Q: The target is the universal stress protein UspA from Halobacteria: MYETILVPTDGSKVAEHAVDHALDLAETYGATIHTLYVVDTDAMEMSLSSEQVDRIDDGELGQFDEIEEFAERATRSVAERAAERGVDVVERVVSGNPHQSIADYAEEHGVGMIVMGSHGRSGIRRALLGSVTERVLRTTTVPVLVVDAGEDDD

The starting minibinder is: QSFKDLSDEELATFMEQQAEAFAELRKGNKEAAIKLLQEMLDKYPDNEGAYAVAQVYLDLIKQ

Co-folded model of the target and the binder:
Amino acid sequence: MYETILVPTDGSKVAEHAVDHALDLAETYGATIHTLYVVDTDAMEMSLSSEQVDRIDDGELGQFDEIEEFAERATRSVAERAAERGVDVVERVVSGNPHQSIADYAEEHGVGMIVMGSHGRSGIRRALLGSVTERVLRTTTVPVLVVDAGEDDD
Amino acid sequence: QSFKDLSDEELATFMEQQAEAFAELRKGNKEAAIKLLQEMLDKYPDNEGAYAVAQVYLDLIKQ
Repeated sequence: MYETILVPTDGSKVAEHAVDHALDLAETYGATIHTLYVVDTDAMEMSLSSEQVDRIDDGELGQFDEIEEFAERATRSVAERAAERGVDVVERVVSGNPHQSIADYAEEHGVGMIVMGSHGRSGIRRALLGSVTERVLRTTTVPVLVVDAGEDDD
Repeated sequence: QSFKDLSDEELATFMEQQAEAFAELRKGNKEAAIKLLQEMLDKYPDNEGAYAVAQVYLDLIKQ
């Protein structure tokens, strides 16, 4: 029934809890996990200066290499955890608007469910409103399972 | 009926209710999770998205 589970990640602790939930689901349903990192280019474009663009053109590696490396590390971390549990993973890094990219990916790949994290009733209600998770819920018809990161940091 | 039509307050409440149900499930509190899922369904009786989410969790609990 659920052959493909999409778990967007940004490398945060919140995303790690979503990965744990997605791994439990994938083991239960025999599903493949697609871990997707969206590099938010809208935010980057708003923050780029002409000097930052010139540094990139001059071959300097700067913060963009760090962003790519961070994204790849985040998806690889998911793949390594999945391998320990015998769960197949597809790693993907894309750039664009986060909520639209997640919704488009889910539609394009016939995803059966999306697993995302949030801070639930622990006092960050404002962070939930306007969040990527909220926007994904409004954009997709695919079930979105929301994982409470809770207070369990350790 | 979909989450597109919910007010910001209704959507935030749904996200919190769902997250609470999952948190109880992770603690091993299946009975509490079922109760929270039923409360969620009662609040959104015409929302097909809410039914789909609840069914995923109920299927998981049955495993």

All structures and binding effects here are predictions, so experiments might disagree.

The first variant makes F3R and L11Q in the binder. What do the old residues touch, and how does it fare?

A: F3, in the opening loop, rests on target L137, and L11 in helix 1 lies against target E134, L137 and R138. Predicted binding is greatly reduced, so the starting design remains the parent. The variant cannot be placed reliably on the target. Losing hydrophobic contact around L137 is a plausible cause, though either mutation could be responsible.

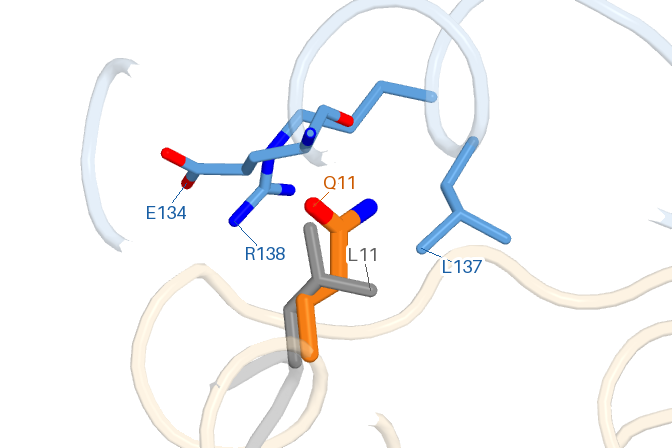
L11Q, overlaid on the parent's pose near target E134, L137 and R138, with the old side chain gray, the new one orange and target residues blue. Each close-up shows one of several predicted models, with close polar atoms joined by dashes; the text goes by what most predictions agree on, which may be fewer bonds.

Q: What about F22H with D59N?

A: F22 in helix 1 touches target H21 and V147, while D59 in helix 3 grazes target Y29. Predicted binding is essentially unchanged, and the parent stays. Both replacements keep those contacts, suggesting that another flat ring can stand in for phenylalanine.

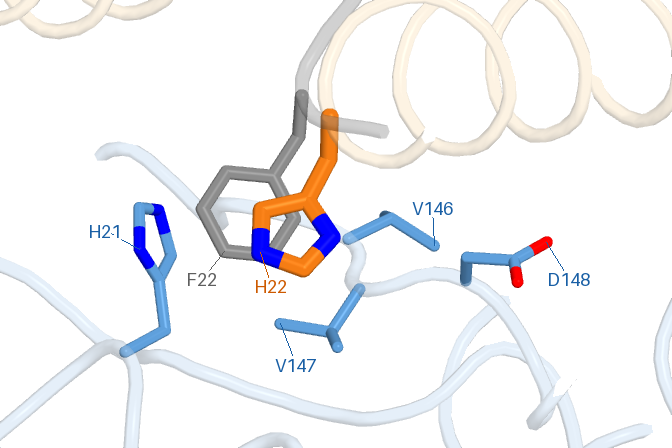
F22H beside target H21, V147 and D148.

Q: How does M15R with A52L do?

A: M15 in helix 1 nestles among target L128, T133, E134 and L137, and A52 in helix 3 meets target P143. The pair is predicted to destabilize the complex severely and is dropped. No dependable binding geometry emerges. Arginine may bury a charge, or leucine may crowd the proline.

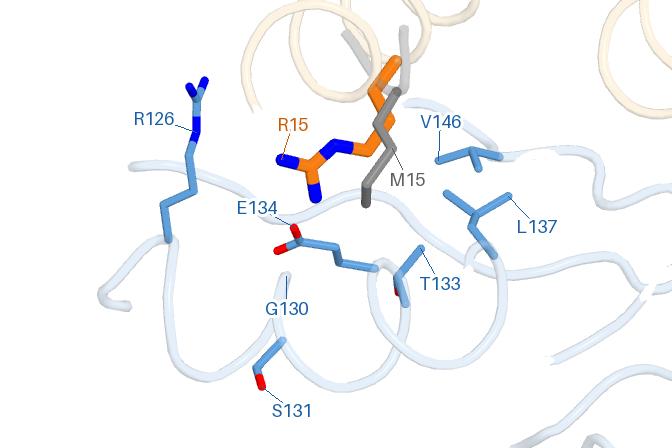
M15R with target T133, E134, L137 and V146.

Q: And F14I with D59A?

A: F14 in helix 1 only brushes target L137, as D59 does target Y29. This variant is inferior by the score and is set aside. Its placement is uncertain, and such light contacts do not explain the loss.

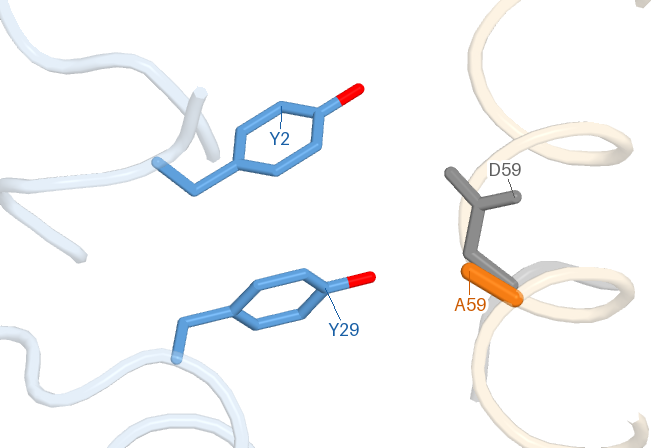
D59A near target Y2 and Y29.

Q: What happens with Q18M alone?

A: Q18 in helix 1 hydrogen-bonds to the backbone of target V144 and V146 and lies against L145 and V146 on that strand. The mutation is predicted to be very harmful, so glutamine stays. There is no trustworthy pose to inspect, but methionine lacks the amide that pairs with the strand's backbone, which probably accounts for the loss.

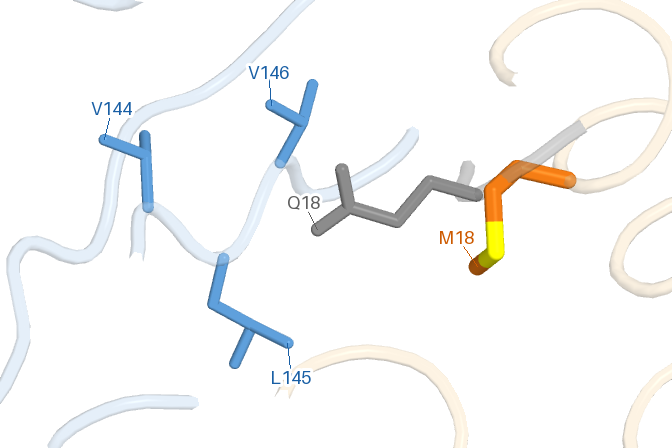
Q18M alongside target V144, L145 and V146.

Q: What comes of L6Q with E20M?

A: L6 in the opening loop hydrogen-bonds through its backbone to target R138, and E20 in helix 1 touches target R121. The pair is predicted to be harmless but brings no clear gain, and it is not kept. Binder Q6 retains the bond, as expected for a main-chain interaction, while M20 has no lasting target contact.

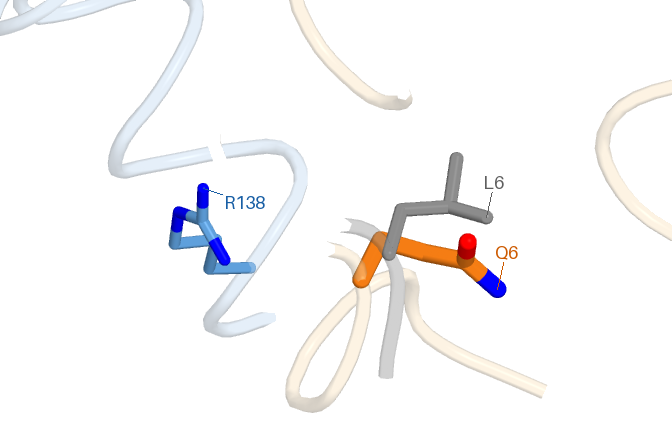
L6Q next to target R138.

Q: How about F22Y?

A: F22 sits against target H21 and V147. Predicted binding is improved, and this variant becomes the parent. Y22 stays on H21 and adds a hydrogen bond to target D24, while binder D59 settles against target Y29. The likely advantage is that tyrosine preserves the ring while offering a hydroxyl to a nearby carboxylate.

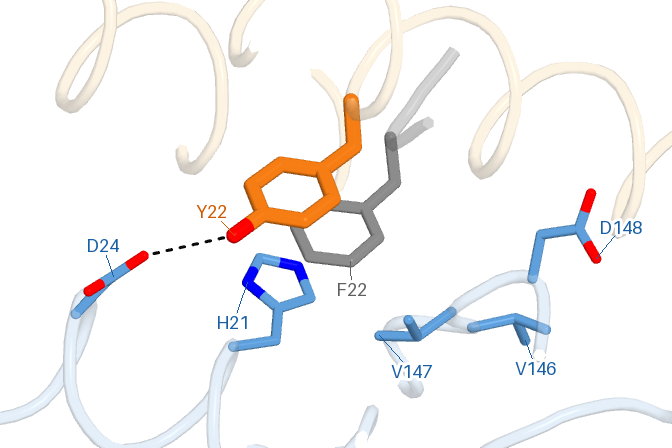
F22Y with target H21, D24 and V147.

Q: From there, what do Y22T and D59I do?

A: Y22 engages target H21 and D24, and D59 now touches and hydrogen-bonds to target Y29. Together they are predicted to destabilize the complex, so the parent holds. T22 touches target H21 and V147 and bonds to the backbone of target D148, but the D24 bond is gone. I59 hardly reaches Y29, and binder Y57 loses its hold on target H21. Any of these losses could contribute.

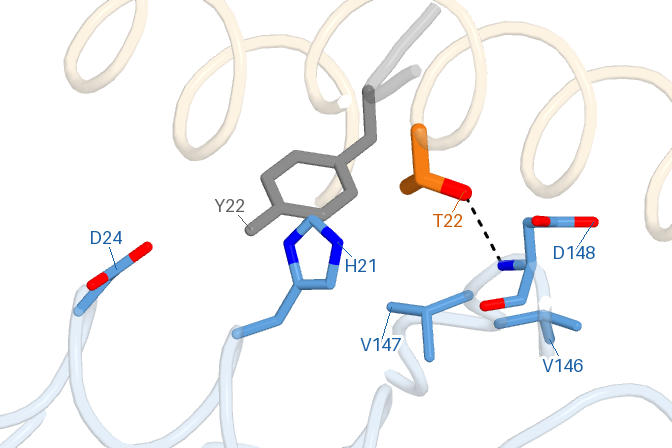
Y22T among target H21, D24, V147 and D148.

Q: What about F3D with M15I?

A: F3 leans on target L137, and M15 in this parent contacts target T133, L137 and V146. Predicted binding is reduced, and neither mutation is kept. Binder D3 makes no steady contact, while I15 exchanges target T133 for L129. An acid is a poor partner for leucine, and branched isoleucine may fit differently from methionine, but the effects cannot be separated.

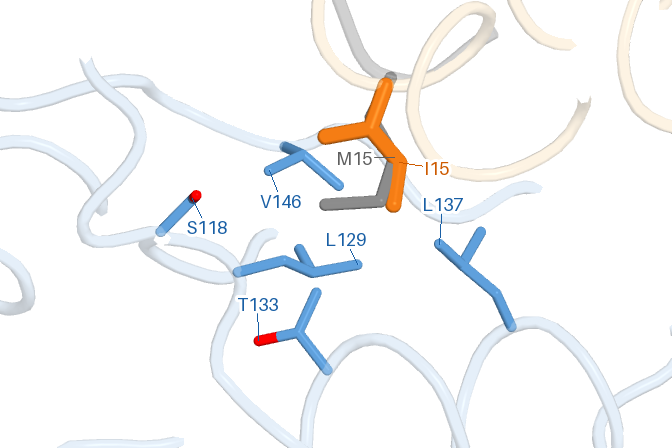
M15I with target L129, T133, L137 and V146.

Q: And L11Q by itself?

A: L11 lies along the target helix carrying E134, L137 and R138. The variant is far inferior by the score and is discarded. No convincing docked arrangement appears. Leucine probably covers L137 and the nonpolar stems of the charged residues, a job that suits a polar amide poorly. This mutation could therefore have been enough to sink the earlier pairing with F3R.

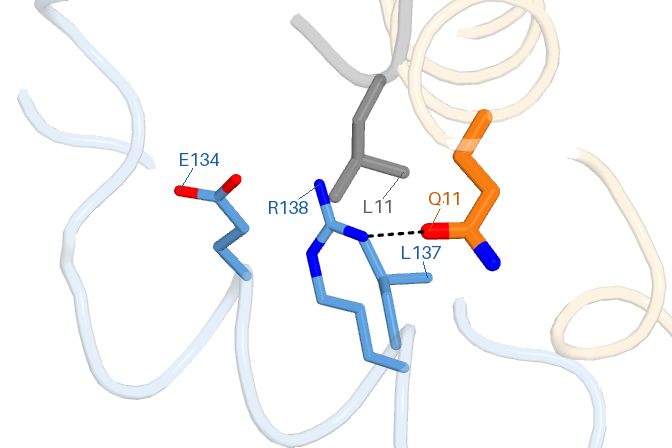
L11Q facing target E134, L137 and R138.

Q: How does M15Y fare?

A: M15 fits against target T133, L137 and V146. Tyrosine is predicted to be harmful, so methionine remains. Y15 touches target L129 and V146 but leaves T133 and L137. Binder L11 also loses target E134, and binder Q18 loses its bond to target V144, suggesting that the rigid ring displaces its neighbours.

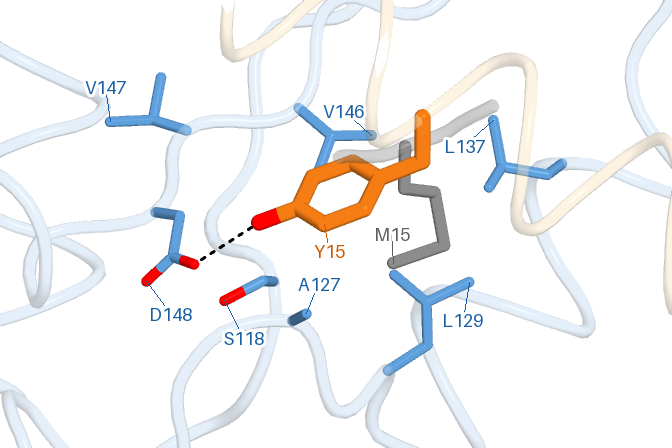
M15Y near target L129, L137 and V146.

Q: What follows from V56I with L60A?

A: Both are in helix 3, where V56 contacts target Y2, L25, M113 and L145, and L60 contacts target L25 and T28. The pair is predicted to stabilize the complex and is carried forward. I56 touches target Y2, M113, P143 and L145, A60 rests on target Y29, and both bond to Y29 through their backbones. Binder D59 moves its hydrogen bond from Y29 to target Y2. A larger side chain beside a smaller one may seat the helix better, though neither earns the credit alone.

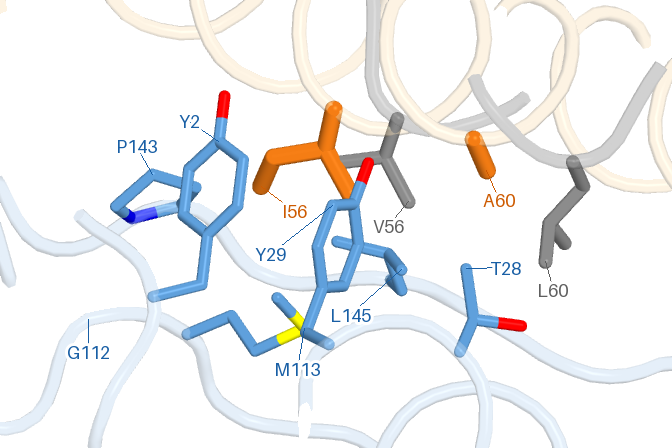
V56I and L60A with target Y2, Y29, M113, P143 and L145.

Q: What does M15L do on this parent?

A: Here M15 reaches target L128, T133, L137 and V146. Predicted binding is sharply reduced, and the mutation is rejected. L15 contacts only target L129 and V146, while binder K4 and L11 both lose target R138. Hydrophobicity alone seems insufficient: the site probably favors methionine's slender, flexible chain, which fits the losses seen with isoleucine, tyrosine and charged arginine.

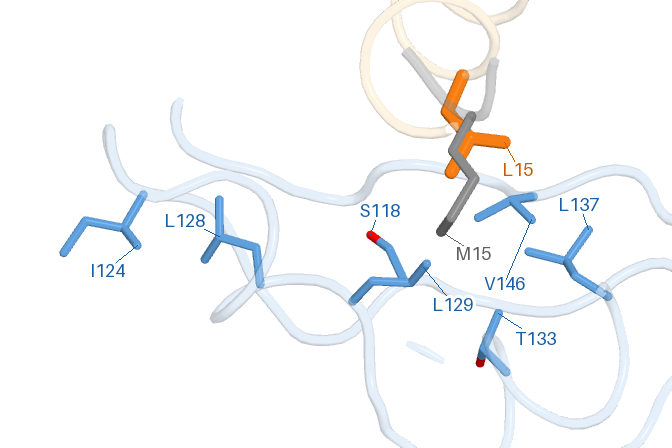
M15L amid target L128, L129, T133, L137 and V146.

Q: And E9I with V53A?

A: E9 in helix 1 forms a salt bridge with target R125, and V53 in helix 3 touches target L145. By the score, this variant is far inferior, leaving the parent in place. I9 has no stable partner, and A53 only skims the target around L145. The lost charge pair, the lost nonpolar bulk or both may be responsible.

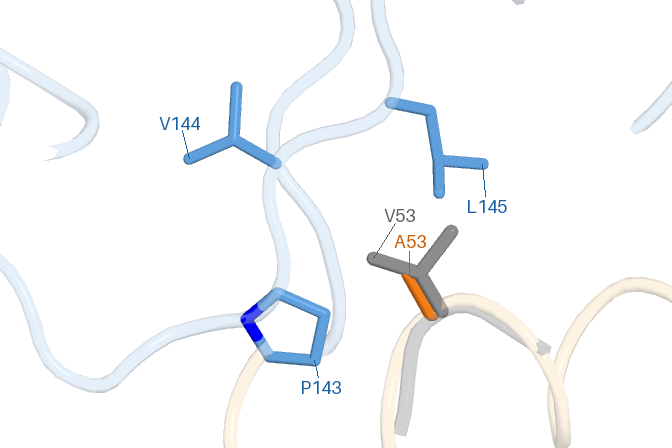
V53A beside target P143, V144 and L145.

Q: What about Y57F?

A: Y57 in helix 3 lies against target H21 and L145 and hydrogen-bonds to H21. Removing its hydroxyl is predicted to destabilize the complex greatly, so tyrosine stays. F57 keeps only L145, and binder Y22 loses its bond to target D24. The hydroxyl appears to help organize a polar network involving both binder tyrosines.

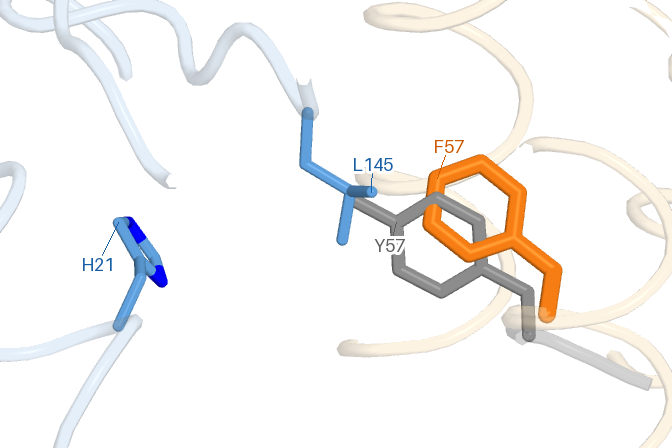
Y57F with target H21 and L145.

Q: How does L6M with D59F turn out?

A: L6 bonds through its backbone to target R138, while D59 touches target Y2 and Y29 and hydrogen-bonds to Y2. The variant is superior by the score and becomes the parent. M6 keeps the backbone bond, and F59 lies on target T28 and Y29. Binder I56 gains packing against Y29 as A60 loses it. An aromatic ring against tyrosine is a plausible source of the gain, but a contribution from M6 cannot be excluded.

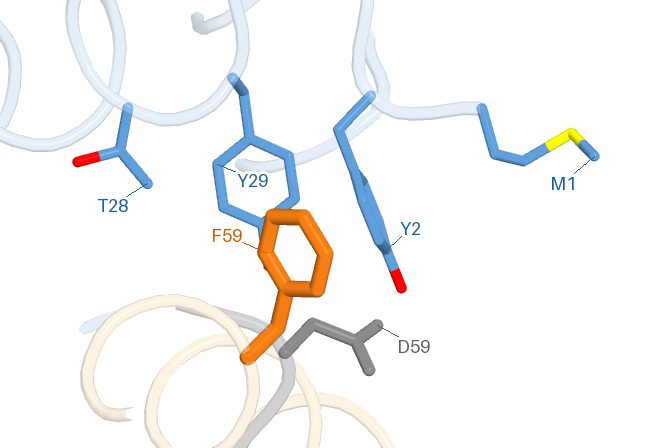
D59F near target Y2, T28 and Y29.

Q: What is the effect of A19Y?

A: A19 in helix 1 makes only glancing contact with target V146 and D148. The mutation is predicted to be harmful and is not adopted. Y19 does reach target V147 and D148, so the contacts leave the loss unexplained.

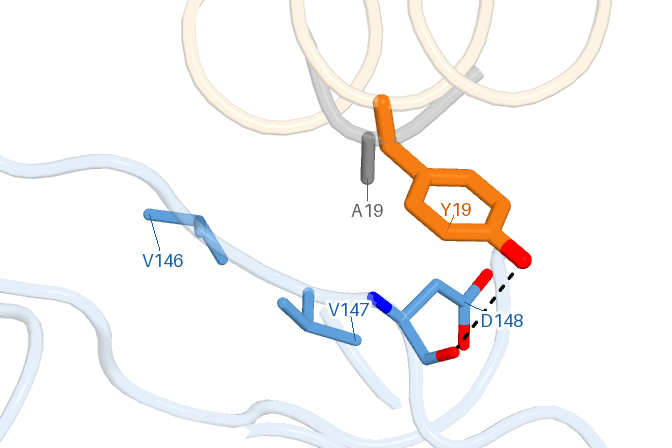
A19Y alongside target V146, V147 and D148.

Q: And Q18E with A60L?

A: Q18 bonds to the backbone of target V144 and V146, and A60 now just grazes target T28 and Y29. Predicted binding is about the same, so the parent is retained. E18 keeps its packing and the V146 bond but loses the V144 bond, while L60 touches T28. Glutamate may preserve enough of glutamine's shape and hydrogen bonding where methionine does not, although leucine could be masking a cost.

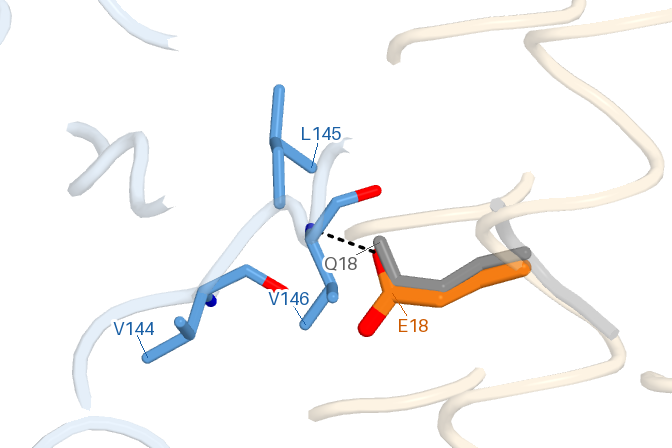
Q18E against target V144, L145 and V146.

Q: What if A19Y is combined with G49L?

A: A19 scarcely meets target V146 and D148, and G49 in helix 3 has no regular target contact. Predicted binding is reduced, and the pair is dropped. Y19 touches target R121 and D148, and L49 reaches target T141, V142 and P143, but binder Q18 loses its packing on target V146. Since A19Y is also unfavorable alone, it may be the cause, and the effect of G49L remains unclear.

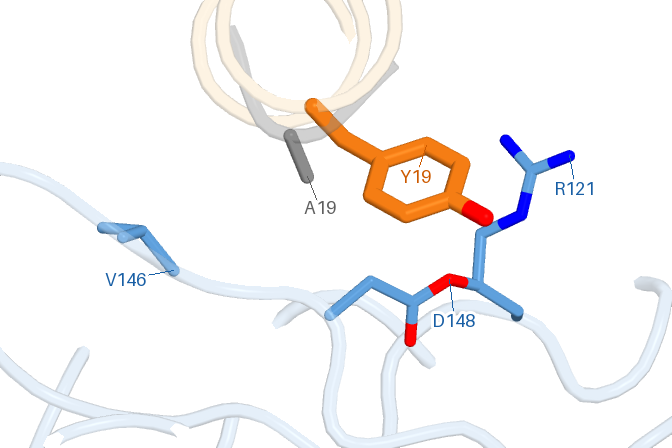
A19Y with target R121, V146 and D148.

Q: Which design is best overall?

A: The one carrying L6M, F22Y, V56I, D59F and L60A. It is far superior to the start by the score, and its interface is predicted with confidence. Its sequence is: QSFKDMSDEELATFMEQQAEAYAELRKGNKEAAIKLLQEMLDKYPDNEGAYAVAQIYLFAIKQ

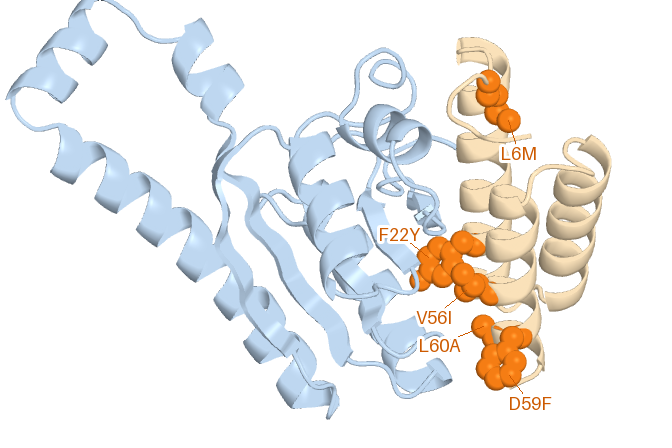
The whole final complex, with the target pale blue, the binder pale orange and side chains that differ from the start as orange spheres.

Q: So what does this target want from a binder?

A: In binder helix 1, the predictions favor leucine at 11 against target E134, L137 and R138, and flexible methionine at 15 between target L128, L137 and V146. Position 18 needs a side chain that can hydrogen-bond to the target strand's backbone, such as glutamine. Tyrosines at binder 22 and 57 supply both rings and hydroxyls around target H21 and D24.

In helix 3, the favored combination is isoleucine at 56 on the nonpolar patch around target M113 and L145, phenylalanine at 59 on target T28 and Y29, and alanine at 60, though each arrives in a paired change and leucine at 60 also appears tolerable. The opening loop holds target R138 through its backbone, and binder position 6 accepts several side chains.

The predictions argue against a polar amide at 11, branched or aromatic replacements at 15, a nonpolar residue at 18, a bulky ring at 19 and removal of the hydroxyl at 57. Paired changes also suggest caution in replacing binder F3, E9, F14, A52 or V53. Touching more of the target does not by itself improve predicted binding, which seems to depend more on side chains that fit closely and keep their hydrogen-bond partners.